Point mutations in a minibinder against a carboxymuconolactone decarboxylase family protein

The starting design was a helical minibinder of 73 residues, seated against a largely helical surface of a carboxymuconolactone decarboxylase family protein from a Holophagales bacterium. All structures and effects on binding were computed rather than measured, and are at best plausible estimates.

Target sequence: MARLPYLDVDDLAPEDQRLLDPPLNLFRVLAYCPEGARAFGRLGLWIRFKTKLDPRLRQMAILRVGAVTRTDYEYSHHIELGRQFGLSDDDIRAVVAGPDDESLTEVERLVVTAADEMTTGLGIGAGTFKALRGHLDEGMMVELTMTLSYYNGVVRMLNSLDIDVEPAYERYLEEFPLDR

Starting design: SKKKKVEKIIELARAAAGNGKAPVSYQDLVKMMKGLGPELQKALEAYIDALADMATTKEVDEAYNNVMKKANE

Predicted structure:
Amino acid sequence: MARLPYLDVDDLAPEDQRLLDPPLNLFRVLAYCPEGARAFGRLGLWIRFKTKLDPRLRQMAILRVGAVTRTDYEYSHHIELGRQFGLSDDDIRAVVAGPDDESLTEVERLVVTAADEMTTGLGIGAGTFKALRGHLDEGMMVELTMTLSYYNGVVRMLNSLDIDVEPAYERYLEEFPLDR
Amino acid sequence: SKKKKVEKIIELARAAAGNGKAPVSYQDLVKMMKGLGPELQKALEAYIDALADMATTKEVDEAYNNVMKKANE
């Protein structure tokens, strides 16, 4: 249950009502600070919409952050988005199992490892970064680094505000349960 | 037609900005703009940028109206 009351579209000034189109629970709280919500959402849209990084690798990175942190909101939303960007059920299970899962390709393993290092430590390790450079150019490395950094911020924001998973996403937690 | 192509680009751009409901990239939308002419393409890019920048309703509506104005020329 969220630590601040959820806003609805009719609570917002007309110029801000698009923040709740769709009415995601995270943004129903962020809308207390509309300019901040715009700044926060803009980076998320850029990551999902304008990056050149392989969308499958991007989604594996984000999903792993959600899985490692046990952040149900992030995890459930990125199962849906991961499927839309080409992750199979087996891909999802492999990401949840971790970087030692034998079904992961070399670059997929490195992306999952980078997500673990960013999430449990303070950044992608130098060895992992060097190995990723064999697969990703400078721009894509920046994109991956920004993605992992942003979604580590997202999971901390979700947990600090105690944002509830929307009912439409609860089924993904049943299909792909995380160990507690 | 030109107008139908513009409407499809708008539809996809709105869906992508709405929590990724359409798995289309910016680059995909740019490819769809081929042949529309530089003024209409610039107007569409400004509209898509307004969506991606989470601009206000007024700003998005103004960019949309400019696209439709250029599409009707």
């Amino acid at each position: 249950m969220a630590r601040l009351p959820y806003l609805d579209v009719d609570d917002l000034a007309p110029e801000d009502q698009r923040l709740l189109d769709p009415p995601l629970n995270l943004f129903r709280v962020l809308a207390y600070c509309p300019e901040g919500a715009r700044a926060f959402g803009r980076l998320g849209l850029w990551i999902r919409f304008k990056t050149k990084l392989d969308p499958r690798l991007r989604q594996m990175a984000i999903l792993r952050v959600g899985a490692v942190t046990r952040t149900d909101y992030e995890y459930s939303h990125h199962i849906e988005l991961g499927r839309q960007f080409g992750l199979s059920d087996d891909d999802i299970r492999a990401v949840v199992a971790g970087p030692d899962d034998e079904s992961l390709t070399e670059v997929e393993r490195l992306v999952v490892t980078a997500a673990d290092e960013m999430t449990t430590g303070l950044g992608i390790g130098a060895g992992t970064f060097k190995a990723l450079r064999g697969h990703l150019d400078e721009g894509m490395m920046v994109e991956l680094t920004m993605t992992l950094s942003y979604y580590n911020g997202v999971v901390r924001m979700l947990n600090s505000l105690d944002i509830d998973v929307e009912p439409a996403y609860e089924r993904y937690l049943e299909e792909f349960p995380l160990d507690r | 037609s030109k107008k139908k192509k513009v409407e499809k680009i708008i539809e996809l751009a709105r869906a992508a900005a709405g929590n990724g409901k359409a798995p289309v990239s910016y680059q995909d939308l740019v490819k769809m703009m081929k042949g529309l002419g530089p003024e209409l393409q610039k107007a569409l890019e400004a509209y898509i940028d307004a969506l991606a920048d989470m601009a206000t309703t007024k700003e998005v509506d103004e960019a949309y109206n400019n696209v439709m104005k250029k599409a009707n020329e």

Binder residues Ala16, Tyr26, Leu29, Ile48 and Ala52 gathered around target Phe49, and binder Asp49 formed a salt bridge with target Lys50. Binder Met54 lay across target Arg38, Gly41, Arg42 and Leu45, while Thr57 and Val60 of the binder's helix 4 met target Pro14 and Arg18, respectively. Each mutant was made from, and compared with, the best design so far, termed the incumbent.

1. Ser25Phe altered a binder loop serine that only grazed target Phe49. The takeaway from the prediction was that binding held steady, and the serine was kept. The phenylalanine rested against target Pro55 and Phe85, but these added nonpolar contacts apparently brought no net benefit.

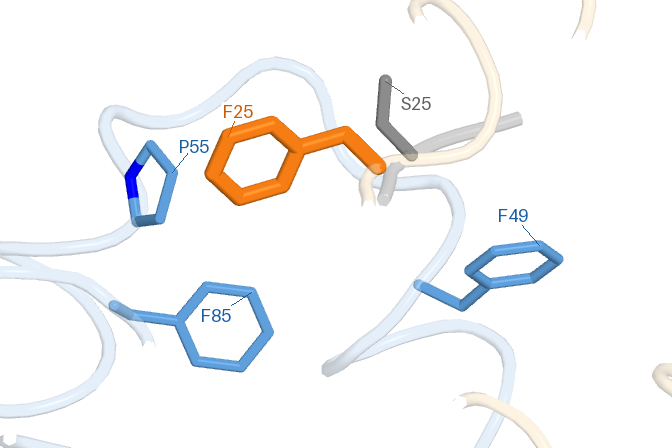
Ser25Phe with target Phe49, Pro55 and Phe85, showing the old side chain in gray, the new one in orange and target residues in blue. Only one of the repeated predictions is pictured each time, with dashes for its possible hydrogen bonds; only those that persist from model to model count as bonds in the text.

2. Ala17Leu enlarged a helix 1 residue that had scarcely reached target Leu45. After this mutation, the binder was predicted to bind more tightly, and the mutant became the incumbent. The leucine packed against target Leu45 and Phe49, probably covering hydrophobic surface that a methyl group could not. Elsewhere, binder Thr57 gained contact with target Glu15, while binder Asn19 and Ala52 lost their packing against target Leu24 and Phe49, respectively.

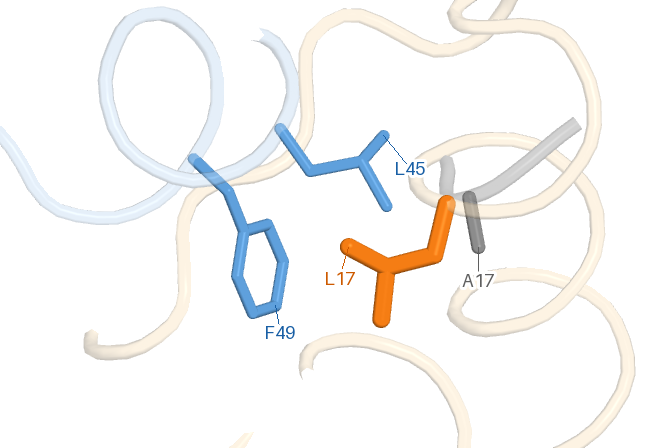
Ala17Leu with target Leu45 and Phe49.

3. Ala16Asp placed a carboxylate in helix 1, where alanine had sat against target Phe49. The predicted result: a worse binder. The aspartate only brushed target Arg48 and Phe49. Binder Gly20 gained a hydrogen bond to target Gln84, but binder Leu17 came away from target Leu45, and binder Met54 lost its hydrogen bond to target Arg38. A charge beside the aromatic ring was probably costly to bury.

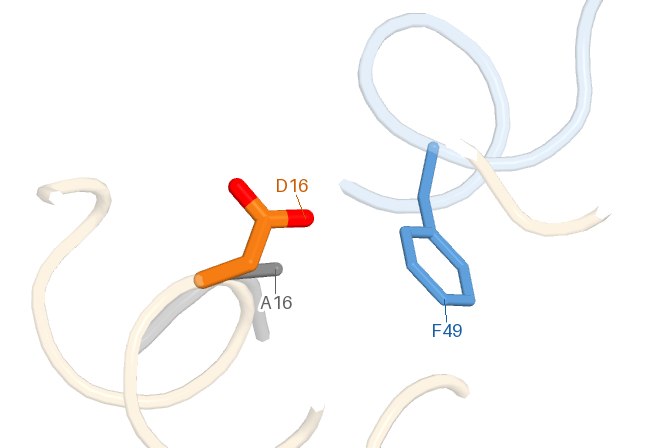
Ala16Asp beside target Phe49.

4. Arg14Lys exchanged a helix 1 arginine that formed a salt bridge with target Asp21 and lay near the like charge of target Arg18. This mutation tended to leave modelled binding alone and was not adopted. The lysine found no lasting partner on the target, so the loss of an attraction may have been offset by relief from a repulsion.

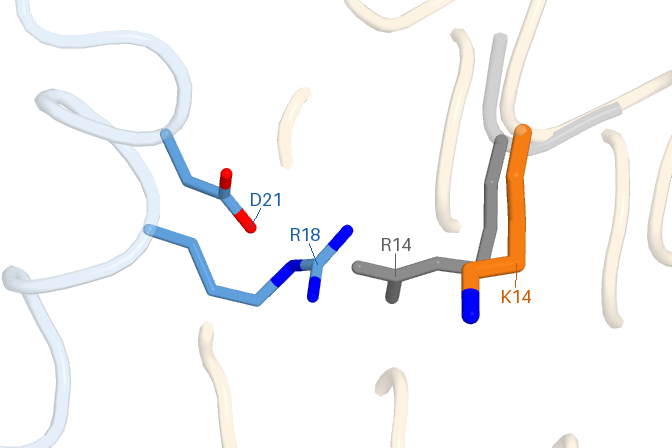
Arg14Lys with target Arg18 and Asp21.

5. Leu17Trp replaced the binder leucine lying against target Leu45 and Phe49. It seemed from the prediction that this mutant bound less strongly than the incumbent. No reliable binding arrangement emerged, so its contacts could not be interpreted, although the rigid indole may have been too large for the space.

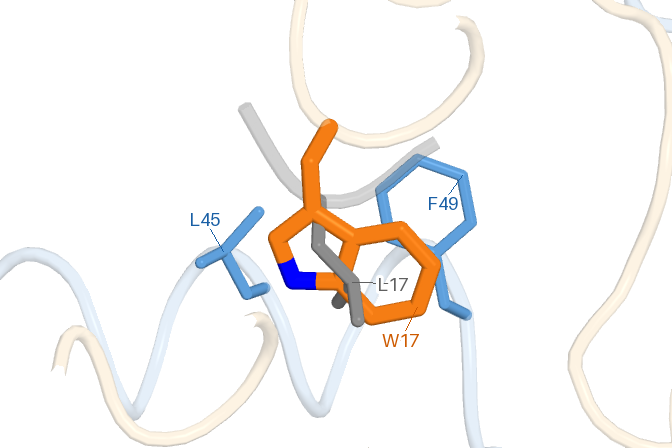
Leu17Trp with target Leu45 and Phe49.

6. Ala55Ser added a hydroxyl to a binder loop residue in marginal contact with target Arg38. The upshot was that computed binding held steady, and the incumbent stood. The serine was just as peripheral, and its hydroxyl apparently found nothing on the target to bond with.

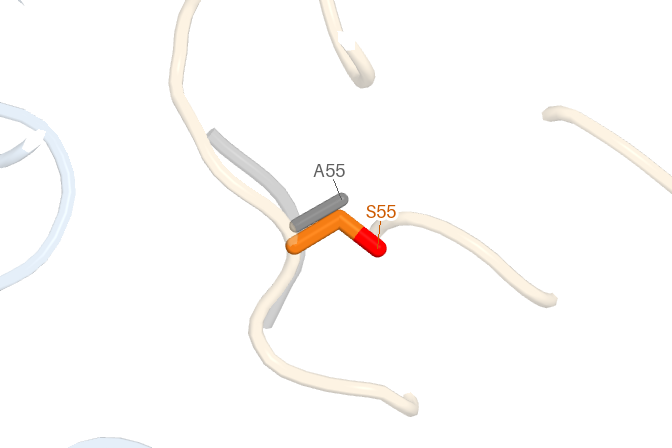
Ala55Ser, with no target residue near enough to be drawn.

7. Asp53Thr changed a helix 3 residue joined to target Arg42 by a backbone hydrogen bond. After the mutation, the binder was expected to bind more loosely. The threonine kept that bond and also packed against the arginine, but a main-chain hydrogen bond between binder Thr57 and target Glu15 disappeared. Beta-branched residues suit helices poorly, and this one may have shifted the segment that followed.

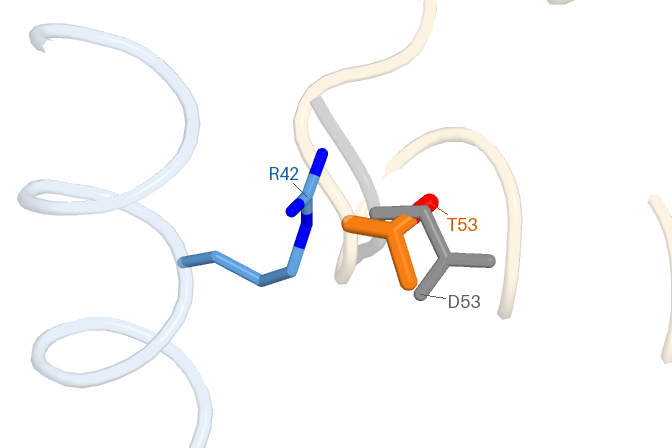
Asp53Thr beside target Arg42.

8. Ala52Tyr introduced an aromatic ring in helix 3, where alanine lightly touched target Arg42 and Leu45. The modelled outcome: a poorer binder. The tyrosine reached target Phe49 and Lys50, but binder Leu17 and Tyr26 both lost their packing against that phenylalanine, and Tyr26 also lost its main-chain hydrogen bond to it. The new ring appeared to displace better-placed neighbours.

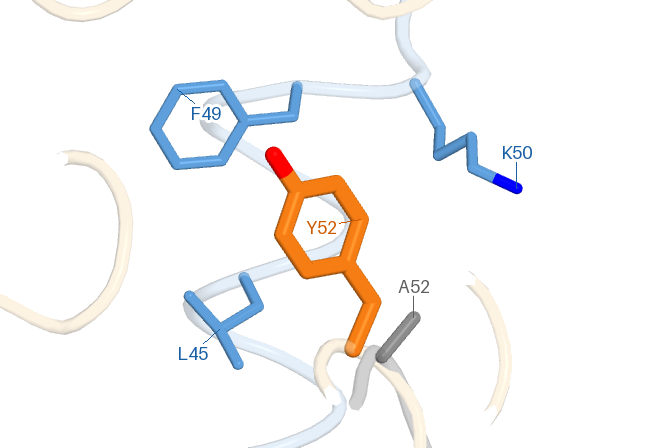
Ala52Tyr with target Leu45, Phe49 and Lys50.

9. Asp53Asn removed the charge from the binder aspartate that shared a backbone hydrogen bond with target Arg42. This substitution tended to leave predicted binding unchanged, and the aspartate stayed. Asparagine preserved the bond, suggesting that the charge was dispensable and that threonine had been penalized for its shape.

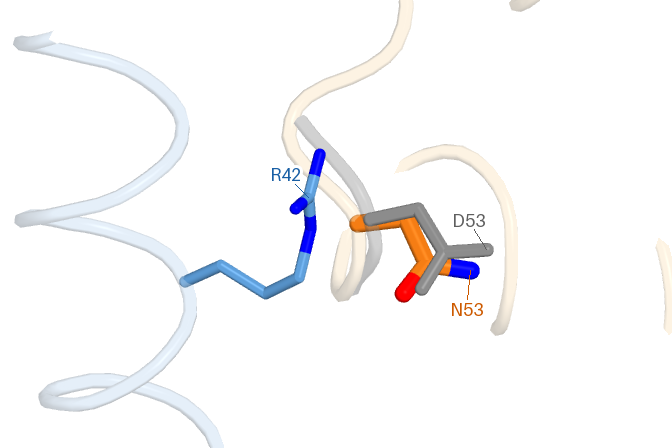
Asp53Asn beside target Arg42.

10. Ala55Arg put a long, cationic side chain in place of the loop alanine that skimmed target Arg38. In the model, the mutant seemed to bind about as strongly as the incumbent, which was retained. Contact with the target arginine remained minimal, so the side chain probably faced solvent, consistent with the tolerance of serine here.

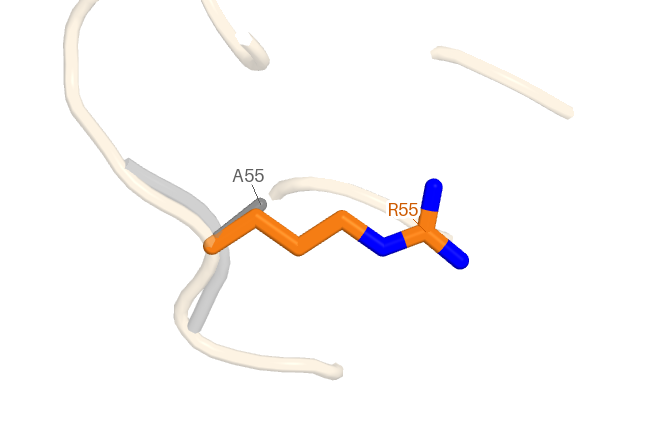
Ala55Arg, with no target residue within drawing range.

11. Leu17Lys substituted a charged residue for the binder leucine that covered target Leu45 and Phe49. The conclusion was that predicted binding deteriorated. The lysine still lay against target Leu45 and hydrogen-bonded to the backbone of target Arg18 and Asp21, but no longer packed against target Phe49. The polar bonds apparently could not repay the lost hydrophobic contact.

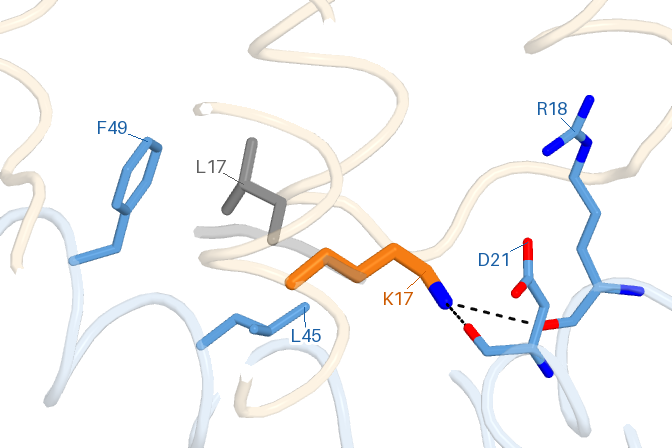
Leu17Lys with target Arg18, Asp21, Leu45 and Phe49.

12. Leu51Val shortened a helix 3 residue that made only glancing contact with target Arg18 and Leu45. After this change, looser binding was predicted. The valine still brushed target Leu45, but binder Leu17 no longer packed against that residue. Binder Leu51 may therefore have served mainly to hold other interface side chains in place.

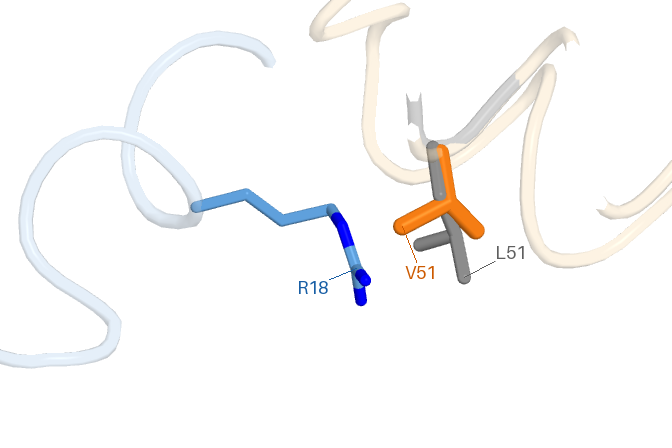
Leu51Val near target Arg18.

13. Ala52Lys lengthened the helix 3 alanine at the fringe of target Arg42 and Leu45. The computed verdict: a far worse binder. The mutant could not be placed on the target with any certainty, leaving no contacts to explain the drop. Crowding, as suspected for tyrosine, may have been compounded by repulsion from target Arg42 and Lys50.

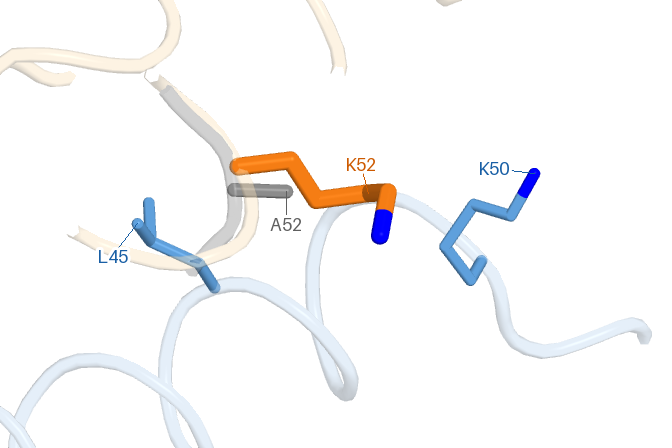
Ala52Lys with target Leu45 and Lys50.

14. Thr57Trp replaced a helix 4 threonine that hydrogen-bonded to the backbone of target Pro14 and Glu15 and leaned against target Glu15 and Arg18. This mutation tended to improve modelled binding, and it joined Ala17Leu in the incumbent. The tryptophan packed against target Arg18 and Asp21 and hydrogen-bonded to the latter. Target Arg18 also gained backbone hydrogen bonds with binder Leu51 and Ala55, while losing contact with binder Val60. The broad indole plausibly held the arginine where the binder's main chain could engage it.

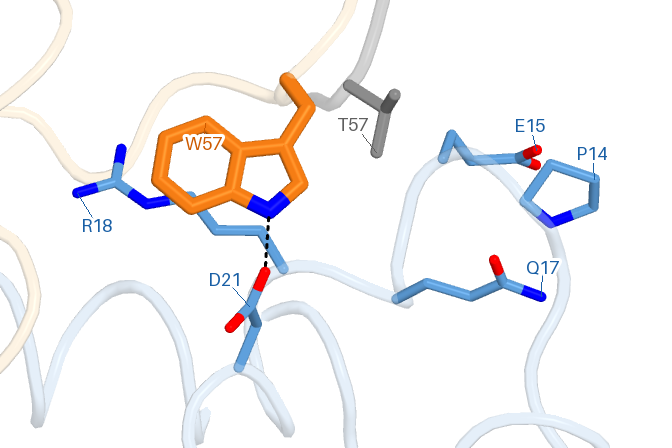
Thr57Trp with target Pro14, Glu15, Gln17, Arg18 and Asp21.

15. Lys21Leu removed a binder loop lysine that formed a salt bridge with target Glu80. The prediction suggested that this mutant bound less strongly than the incumbent. The leucine made only faint contact with target Gln84, so a charge pair had apparently been surrendered with little packing in return.

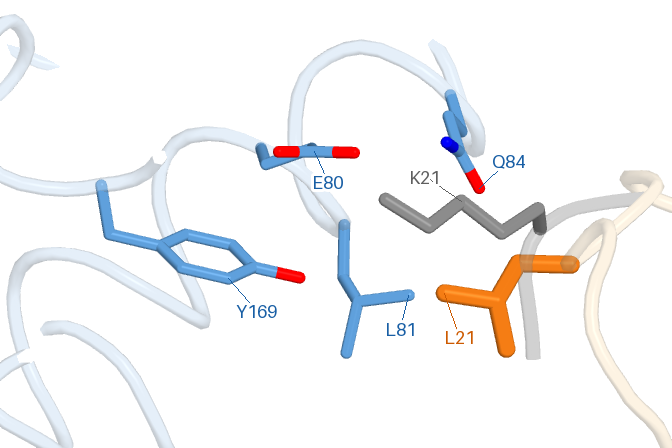
Lys21Leu with target Glu80, Leu81, Gln84 and Tyr169.

16. Trp57Asp exchanged the binder indole that rested on target Arg18 and Asp21 for a small acidic group. The takeaway was that computed binding deteriorated sharply. The aspartate contacted target Arg18 and formed a salt bridge with it, but the contacts with target Asp21 were gone, as was the bond between binder Leu51 and that arginine. Charge pairing seemed a poor substitute for the ring's surface and hydrogen-bond donor.

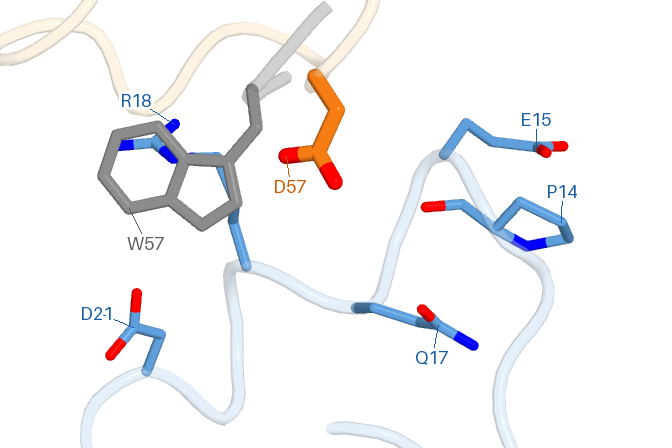
Trp57Asp with target Pro14, Glu15, Gln17, Arg18 and Asp21.

17. Ser25Leu put an aliphatic side chain in place of the loop serine that just reached target Phe49. After this mutation, the binder was expected to bind more tightly, and the mutant became the incumbent. The leucine settled against target Phe49, whereas phenylalanine had packed against target Pro55 and Phe85. Extending the existing hydrophobic cluster probably mattered more than adding bulk, although the two mutations were made in different backgrounds.

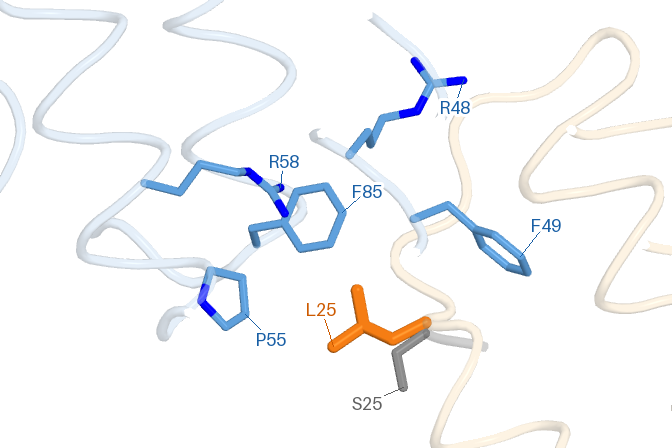
Ser25Leu with target Arg48, Phe49, Pro55, Arg58 and Phe85.

18. Gln27Arg changed a helix 2 glutamine in slight contact with target Lys52. The prediction: no appreciable change in binding, and the glutamine was retained. The arginine hydrogen-bonded to the backbone of target Thr51, and binder Leu25 gained contact with target Pro55. These additions did not explain the neutral result, though the charge of target Lys52 may have offset them.

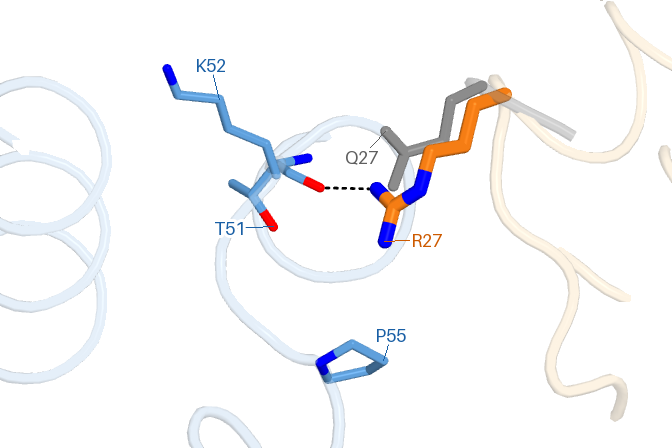
Gln27Arg with target Thr51, Lys52 and Pro55.

The best design overall carried Ala17Leu, Ser25Leu and Thr57Trp. It was predicted to be a far better binder than the starting design, and its interface was modelled with confidence.

Final design: SKKKKVEKIIELARAALGNGKAPVLYQDLVKMMKGLGPELQKALEAYIDALADMATWKEVDEAYNNVMKKANE

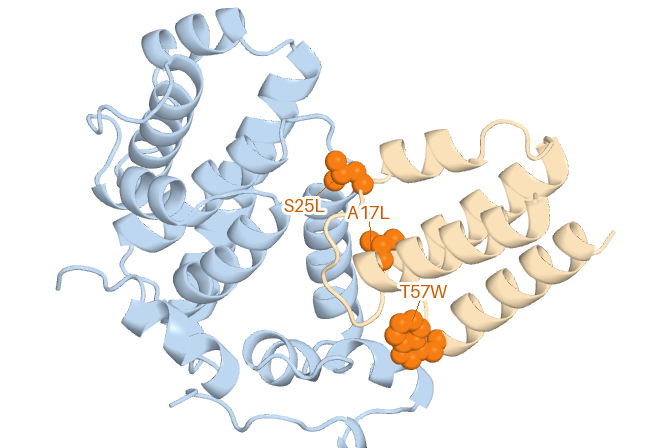
The final complex, with the target in pale blue, the binder in pale orange and the side chains that differ from the start as orange spheres.

Taken together, the predictions favored a binder that enclosed target Phe49 and Leu45 in well-fitted hydrophobic side chains. Binder Ala16, Leu17, Leu25, Tyr26, Leu29 and Ile48 surrounded the phenylalanine, and binder Leu17 and Met54 covered the leucine. Leucine was the best residue tried at binder positions 17 and 25, and was preferred to valine at 51. At a second patch, target Arg18 and Asp21 were best served by tryptophan at binder position 57, accompanied by backbone hydrogen bonds to the arginine. Among the polar contacts, binder Asp49 paired with target Lys50, and lysine was favored over leucine at binder position 21, where it finally lay against target Leu81 and hydrogen-bonded to target Tyr169.

On the binder, the predictions tolerated the substitutions tried at positions 14, 27 and 55, as well as asparagine at 53. They disfavored charge within the hydrophobic cluster (aspartate at 16, lysine at 17), excess bulk (tryptophan at 17, tyrosine or lysine in place of Ala52), beta-branching at 51 and 53, and a small acidic residue at 57. New hydrogen bonds or salt bridges were not predicted to pay when they cost the packing made by binder Leu17 or Trp57.